User: My target is a ferritin/DPS domain-containing protein: MAELDKAQTVAALNRILEAELAGVVRYTHYSFLVFGFGRIPIVSWLNAQADESLMHARAAGEWITALGAYPSLAIGPLLDSHQHDIGAMLRESLESERAALNLYRDLLKLVADRSVALEEYARDMIRIEETHLAEVDKMLRKPGDLQAYSPR

My starting design is a 90-residue minibinder: DEEIDQIILALRIFAIAGPRYKPDREVGEGALMAAKRLLELLPEEERRRAKERADEVEAAYYAWVAHGLDEDYGRPLFEAVARFLEKIPR

Predicted complex (target, then binder):
Amino acid sequence: MAELDKAQTVAALNRILEAELAGVVRYTHYSFLVFGFGRIPIVSWLNAQADESLMHARAAGEWITALGAYPSLAIGPLLDSHQHDIGAMLRESLESERAALNLYRDLLKLVADRSVALEEYARDMIRIEETHLAEVDKMLRKPGDLQAYSPR
Amino acid sequence: DEEIDQIILALRIFAIAGPRYKPDREVGEGALMAAKRLLELLPEEERRRAKERADEVEAAYYAWVAHGLDEDYGRPLFEAVARFLEKIPR
């Protein structure tokens, strides 16, 4: 088994941590801005997304300290937008989830065949994030569309 | 109509994500109210086509409540909402 690059692995995990904490802020922010008859059905879901993002941030932070490093105190990129439109929230979420998925894919490249435990973690998170992308994508599709959502 | 589109999206989230995040009674009641509002907003022809499916959502909601929000009764509620939305191709 090849030797793990701890410095690059920690850097990748910190990018993930920062992105997941940004997700907590973003989903919490959305939950304040949904008004009307749509609010009650979806505010619980938005808060659940924030909670899940925090859980994922904790997992990344635990791996960082297990590797003997300090977790970042930074928060990843936040949008300077105030969305009231549920469709806009979903489209922004799709882009952010896709970015997070790419961060986990980058982690996998660093840990595959070098750490069994970190490889299992990266693969599981990729599966989870791809599932989330598929759900949000389906929320944006019109009834009966088999093709993935495409914002034009 | 923007309100129609917003309610449709809210109901899609409820139906698609609900099995995993397991909403409580308040969220389920909110979904029922949103479905009734959506029915009111539809043009008469569309409203008539969707009415039976909206009644099914209401029935599924009350069955879920009557059975203590049991997960086995939550699944039919999410499915009823999905079938209702199929009658509103937007």

Where does it sit?

Model: Its first helix lies across a largely nonpolar target surface that includes Ile42, Trp45, Ile86, Leu90 and Met139. Binder Arg20 pairs with target Glu52 and Glu135, while the second helix meets target Phe37 and Pro41. Every structure and outcome here is computed, and none is measured.

User: For the first round, I'm thinking about Asp24 to Thr and Arg49 to Lys in the binder. Worth it?

Model: Probably, yes. A gain in binding is predicted, and this becomes the working design. Neither position 24, in a loop, nor 49, in the third helix, has a lasting target contact before or after. Elsewhere, binder Ala10 and Val27 pick up target Ile42 and Ser44, and binder Gln6 switches hydrogen-bond partners, but the contacts don't directly explain the gain.

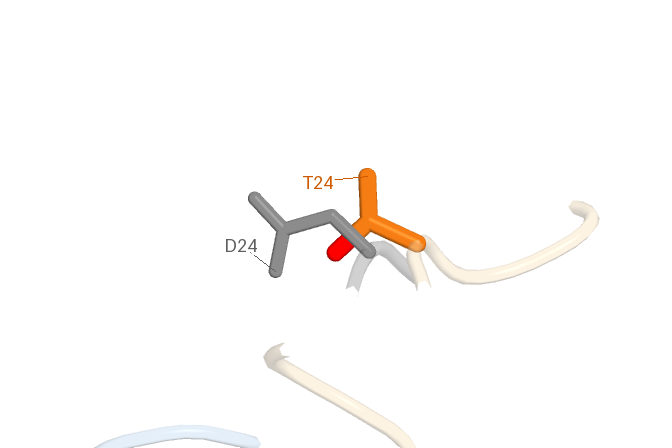
Asp24 to Thr, with the old side chain gray and the new one orange; target residues, otherwise blue, are too distant to appear. In every panel, a dashed line is a polar contact in that particular model; the discussion ignores those that don't recur across predictions.

User: Is the variant with Ile13 to Lys and Arg37 to Tyr predicted to be the better binder?

Model: No, predicted far worse. In the working design, Ile13 rests against target Trp45 and Met139, and Arg37 against target Phe37. The variant can't be placed reliably, so its contacts are unknown. Burying lysine's charge in a nonpolar patch is a plausible cause, though neither mutation is tested alone.

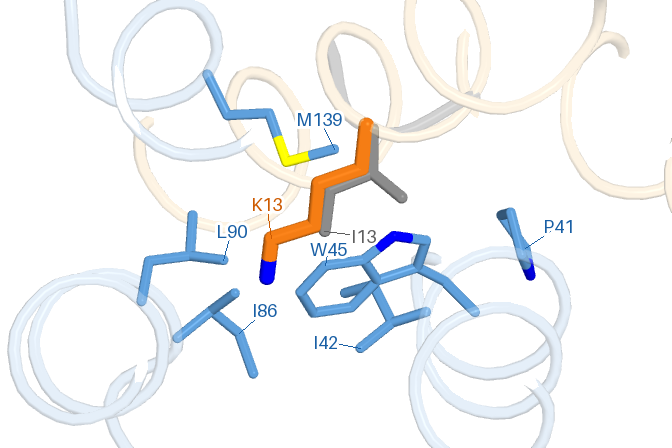
Ile13 to Lys, overlaid on the working design's pose near target Ile42, Trp45 and Met139.

User: Do Ala10 to Leu and Glu26 to Lys make this a weaker binder?

Model: Yes, weaker in the prediction. On the first helix, Leu10 keeps alanine's contacts with target Gly38 and Ile42 and adds Pro41. On the second, Lys26 only grazes target Ile40, as glutamate does. Leucine may crowd a close fit, but the charge reversal could also matter.

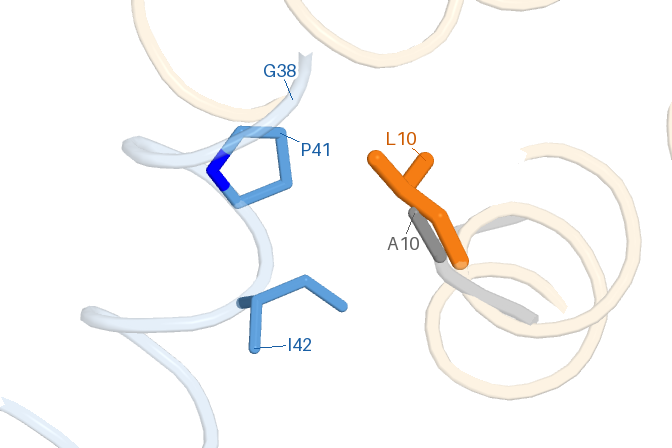
Ala10 to Leu beside target Gly38, Pro41 and Ile42.

User: How about Ala34 to Phe? Worth it?

Model: Probably not; binding is predicted to fall sharply. This second-helix alanine hardly reaches target Phe37, whereas the new ring presses on both Phe37 and Gly38. Binder Ile7 and Ala10 lose their respective contacts with those same residues, suggesting that the ring displaces useful first-helix packing.

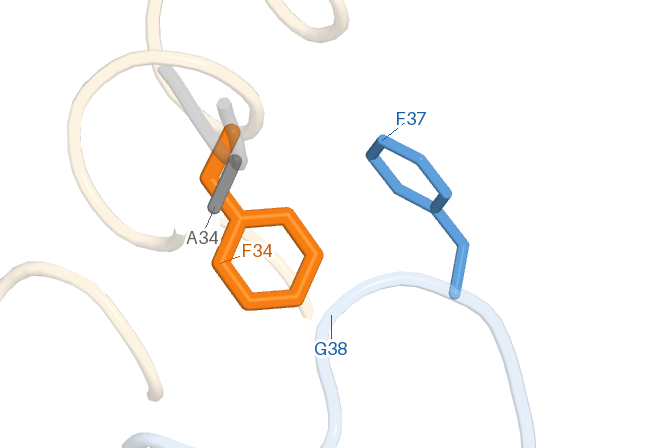
Ala34 to Phe beside target Phe37 and Gly38.

User: Is Ala10 to Val with Ile13 to Arg predicted to bind better?

Model: No, predicted far worse. Ala10 sits against target Gly38 and Ile42, and Ile13 against target Trp45 and Met139, but no trustworthy arrangement emerges for their replacements. Both variants with a positive charge at position 13 behave this way, which suggests it needs a nonpolar side chain. The branched valine may contribute too.

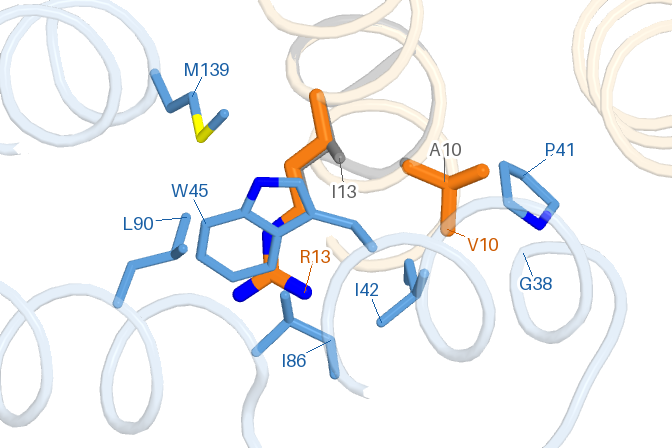
Ile13 to Arg and Ala10 to Val, overlaid on the working design's pose near target Gly38, Ile42, Trp45 and Met139.

User: Does Arg20 to Tyr weaken the binder?

Model: Yes, it is predicted to be much weaker. From the first helix, Arg20 forms salt bridges with target Glu52 and Glu135 and a hydrogen bond with His132. Tyrosine merely brushes Glu135. A neutral ring presumably can't replace a positive group between two acids.

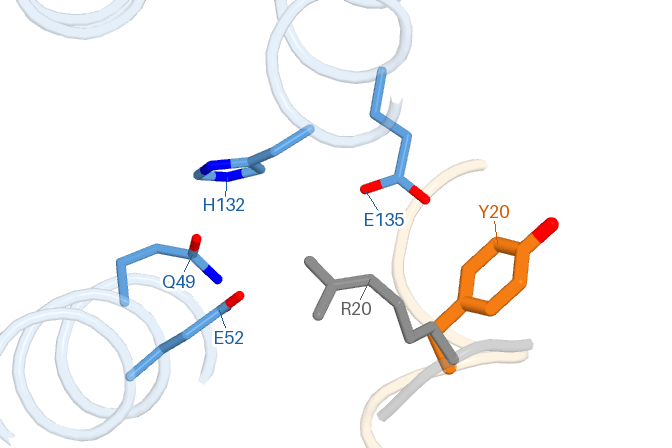
Arg20 to Tyr among target Gln49, Glu52, His132 and Glu135.

User: I'm considering Gln6 to Ile with Arg20 to Asn. Worth a round?

Model: Probably not; a large drop in binding is predicted. On the first helix, Gln6 hydrogen-bonds to the backbone of target Phe35, while isoleucine makes only glancing contacts. Asn20 hydrogen-bonds to target Glu135 but forms neither salt bridge. That fits a need for positive charge at 20, although the two effects can't be separated.

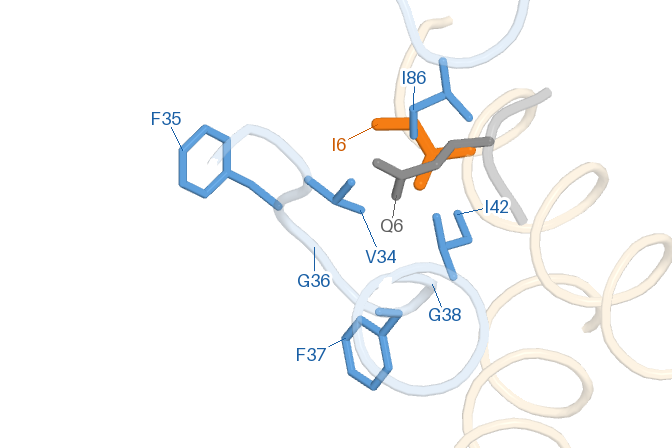
Gln6 to Ile near target Phe35, Gly38, Ile42 and Ile86.

User: Is the variant with Ile16 to Phe and Gly30 to Lys expected to be better?

Model: No, it is expected to bind far worse. Ile16, on the first helix, nestles against target Glu135, Lys138 and Met139; phenylalanine only skims the first two. On the second helix, Lys30 leans on target Ile40 and Pro41, which glycine scarcely reaches. Binder Arg12 also loses its hydrogen bond to the backbone of target Met139. Either larger side chain might unseat the binder.

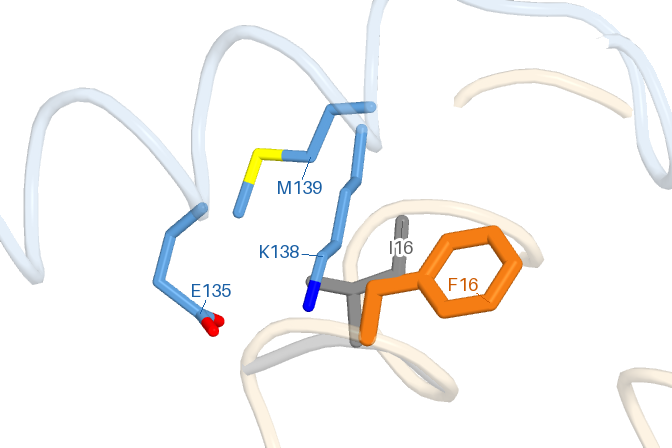
Ile16 to Phe beside target Glu135, Lys138 and Met139.

User: Does Ile16 to Ala alone make it a weaker binder?

Model: Yes, much weaker, by prediction. Of isoleucine's three target partners, alanine keeps only a faint contact with Met139. Isoleucine probably fills the space between that methionine and the carbon stems of Glu135 and Lys138: even charged residues offer nonpolar surface.

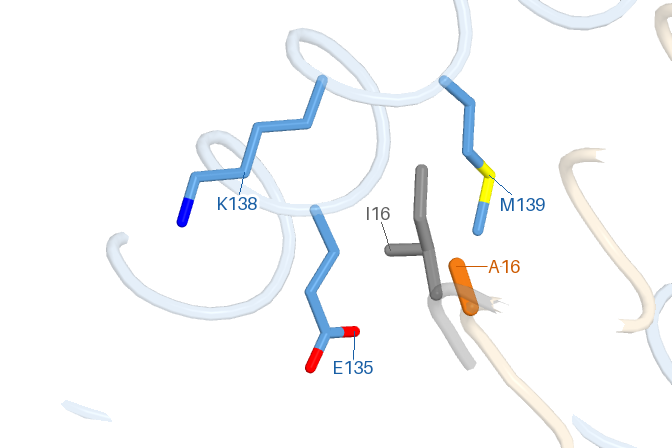
Ile16 to Ala beside target Glu135, Lys138 and Met139.

User: What about Arg25 to Leu with Glu26 to Tyr? Worth it?

Model: Probably, yes. Binding is predicted to improve, and both second-helix mutations join the working design. Tyr26 settles against target Ile40, which glutamate only grazes, while position 25 has no persistent target contact either way. A ring covering a nonpolar side chain could explain the gain, but Leu25 may share the credit.

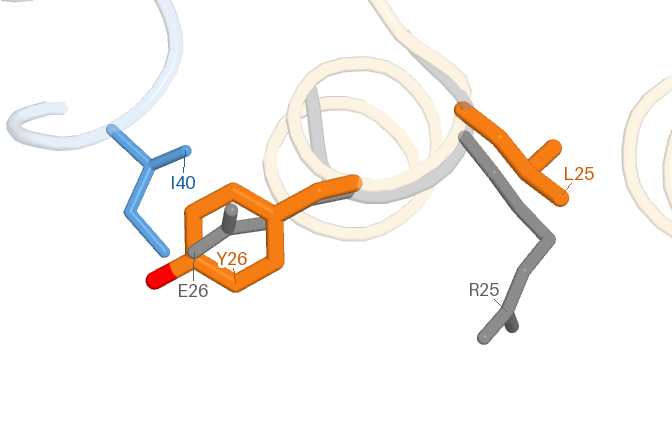
Glu26 to Tyr and Arg25 to Leu, with target Ile40.

User: Is Tyr21 to Arg with Arg37 to Tyr predicted to be the better binder?

Model: No, predicted far worse. Tyr21, on the first helix, lies against target Ser44, Trp45 and Ala48 and hydrogen-bonds to Ser44. Arginine keeps only Ala48 and adds a salt bridge to target Glu52. Binder position 37 contacts target Phe37 either way. The new bridge seems a poor trade for the ring, though Tyr37 could also be costly.

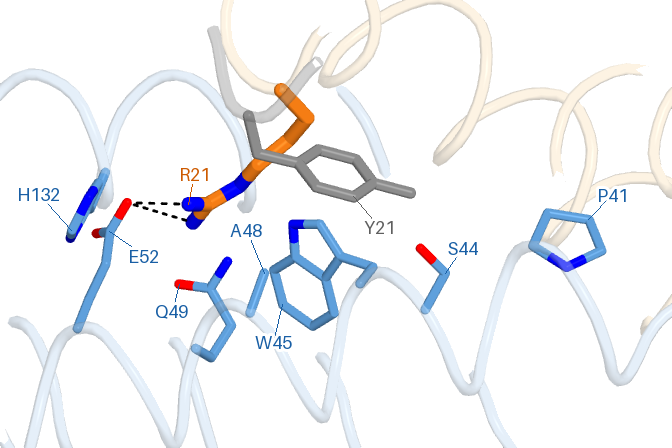
Tyr21 to Arg near target Ser44, Trp45, Ala48 and Glu52.

User: Does Tyr21 to Phe weaken binding?

Model: Yes, predicted binding is much weaker. The ring still meets target Ser44, Trp45 and Ala48, but without the hydroxyl, the hydrogen bond to Ser44 disappears. No other contact changes, so that bond is the likely reason.

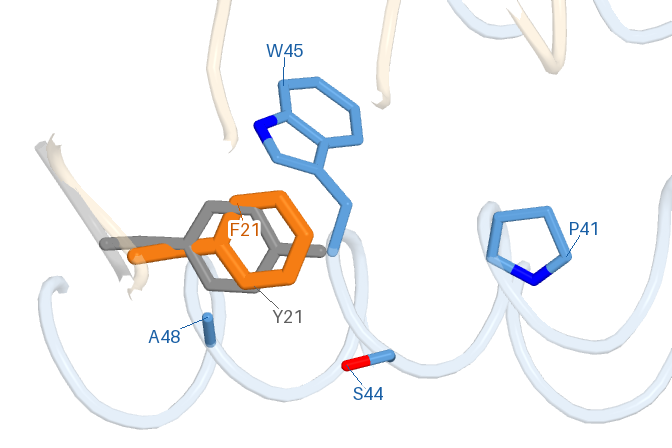
Tyr21 to Phe beside target Pro41, Ser44, Trp45 and Ala48.

User: I'm thinking about Leu9 to Tyr for this round. Worth it?

Model: Probably, yes. Stronger binding is predicted, and Tyr9 enters the working design. At this first-helix position, leucine contacts target Ile86, while tyrosine spans Ile86, Gly87 and Leu90. The broader coverage plausibly helps, even though binder Ile13 gives up its own contact with Leu90.

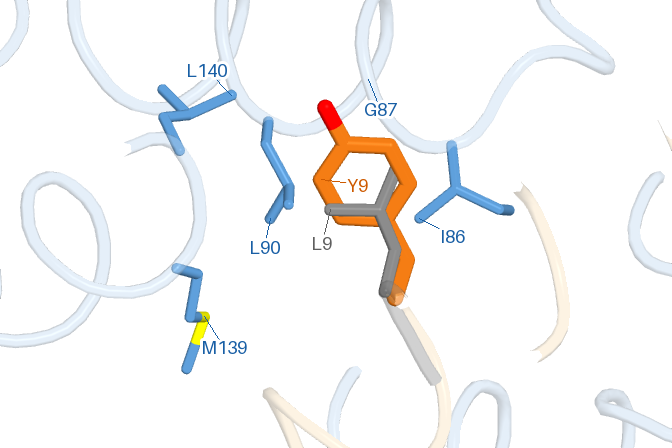
Leu9 to Tyr near target Ile86, Gly87 and Leu90.

User: Is the variant with Gln6 to Asn and Tyr26 to Glu predicted to be better?

Model: No, predicted worse. The shorter Asn6 hydrogen-bonds to the target backbone at Ile86 instead of Phe35. Glu26 retains contact with target Ile40 here, so simply reaching that residue seems insufficient. Binder Tyr21 also loses its hydrogen bond to target Ser44, which may explain the decline, but neither mutation can be singled out.

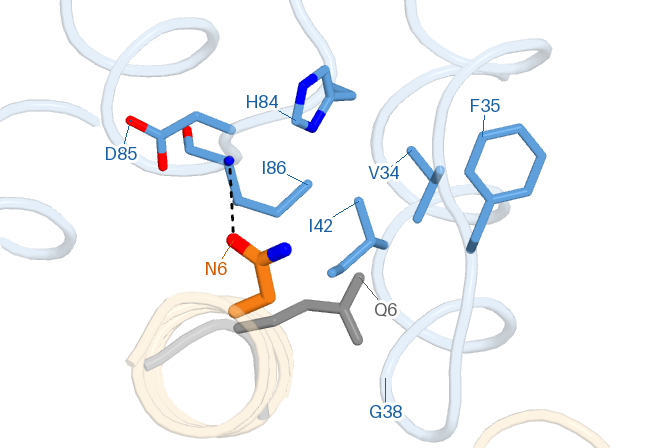
Gln6 to Asn near target Phe35, Asp85 and Ile86.

User: Do Phe14 to Ile and Met33 to Phe make it a weaker binder?

Model: Yes, weaker as modelled. On the first helix, Ile14 makes fuller contact with target Pro41 than phenylalanine does. On the second, position 33 stays at the fringe of target Phe37. These contacts don't account for the loss.

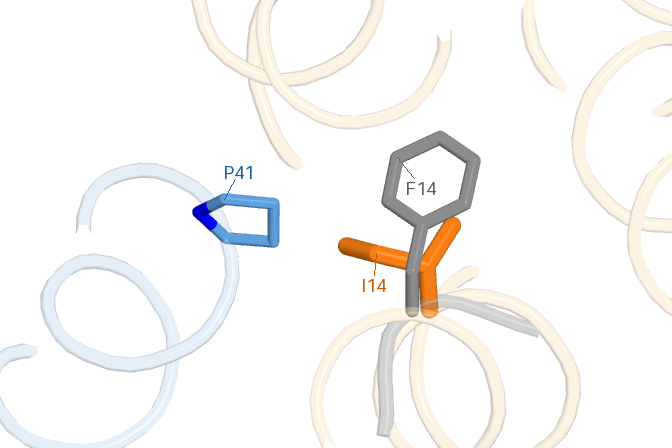
Phe14 to Ile beside target Pro41.

User: Which design comes out best?

Model: The one carrying Asp24 to Thr, Arg49 to Lys, Arg25 to Leu, Glu26 to Tyr and Leu9 to Tyr. It is predicted to bind far better than the start, with a confidently modelled interface.

Its sequence is: DEEIDQIIYALRIFAIAGPRYKPTLYVGEGALMAAKRLLELLPEEERRKAKERADEVEAAYYAWVAHGLDEDYGRPLFEAVARFLEKIPR

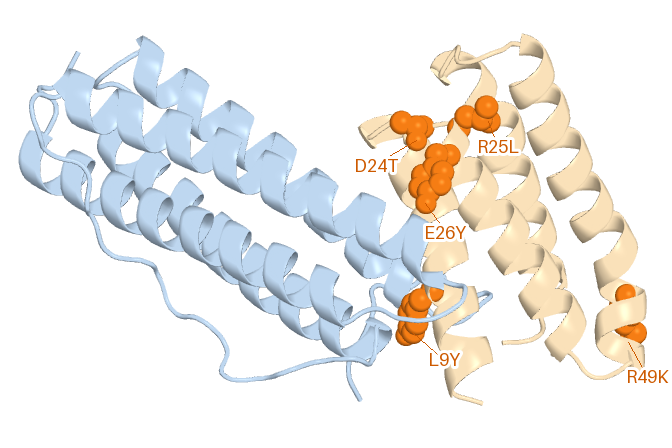
The final complex, with the target pale blue, the binder pale orange and the side chains that differ from the start as orange spheres.

User: So what does this target want from a binder?

Model: The predictions favor an interface carried by the binder's first helix. That means nonpolar Ile13 against target Trp45 and Met139, medium-sized Ile16 beside Met139, positive Arg20 facing target Glu135, and Tyr21 with its hydroxyl on target Ser44. They also favor Tyr9 across target Ile86, Gly87 and Leu90. Less certainly, since the evidence comes from paired mutations, they favor Gln6, a small Ala10, and Tyr26 over target Ile40.

They argue against positive charge at binder position 13, removing it at 20, shrinking 16, dropping the hydroxyl at 21, or putting a bulky ring at 34. An added contact appears to be of little use when it costs the first helix its fit.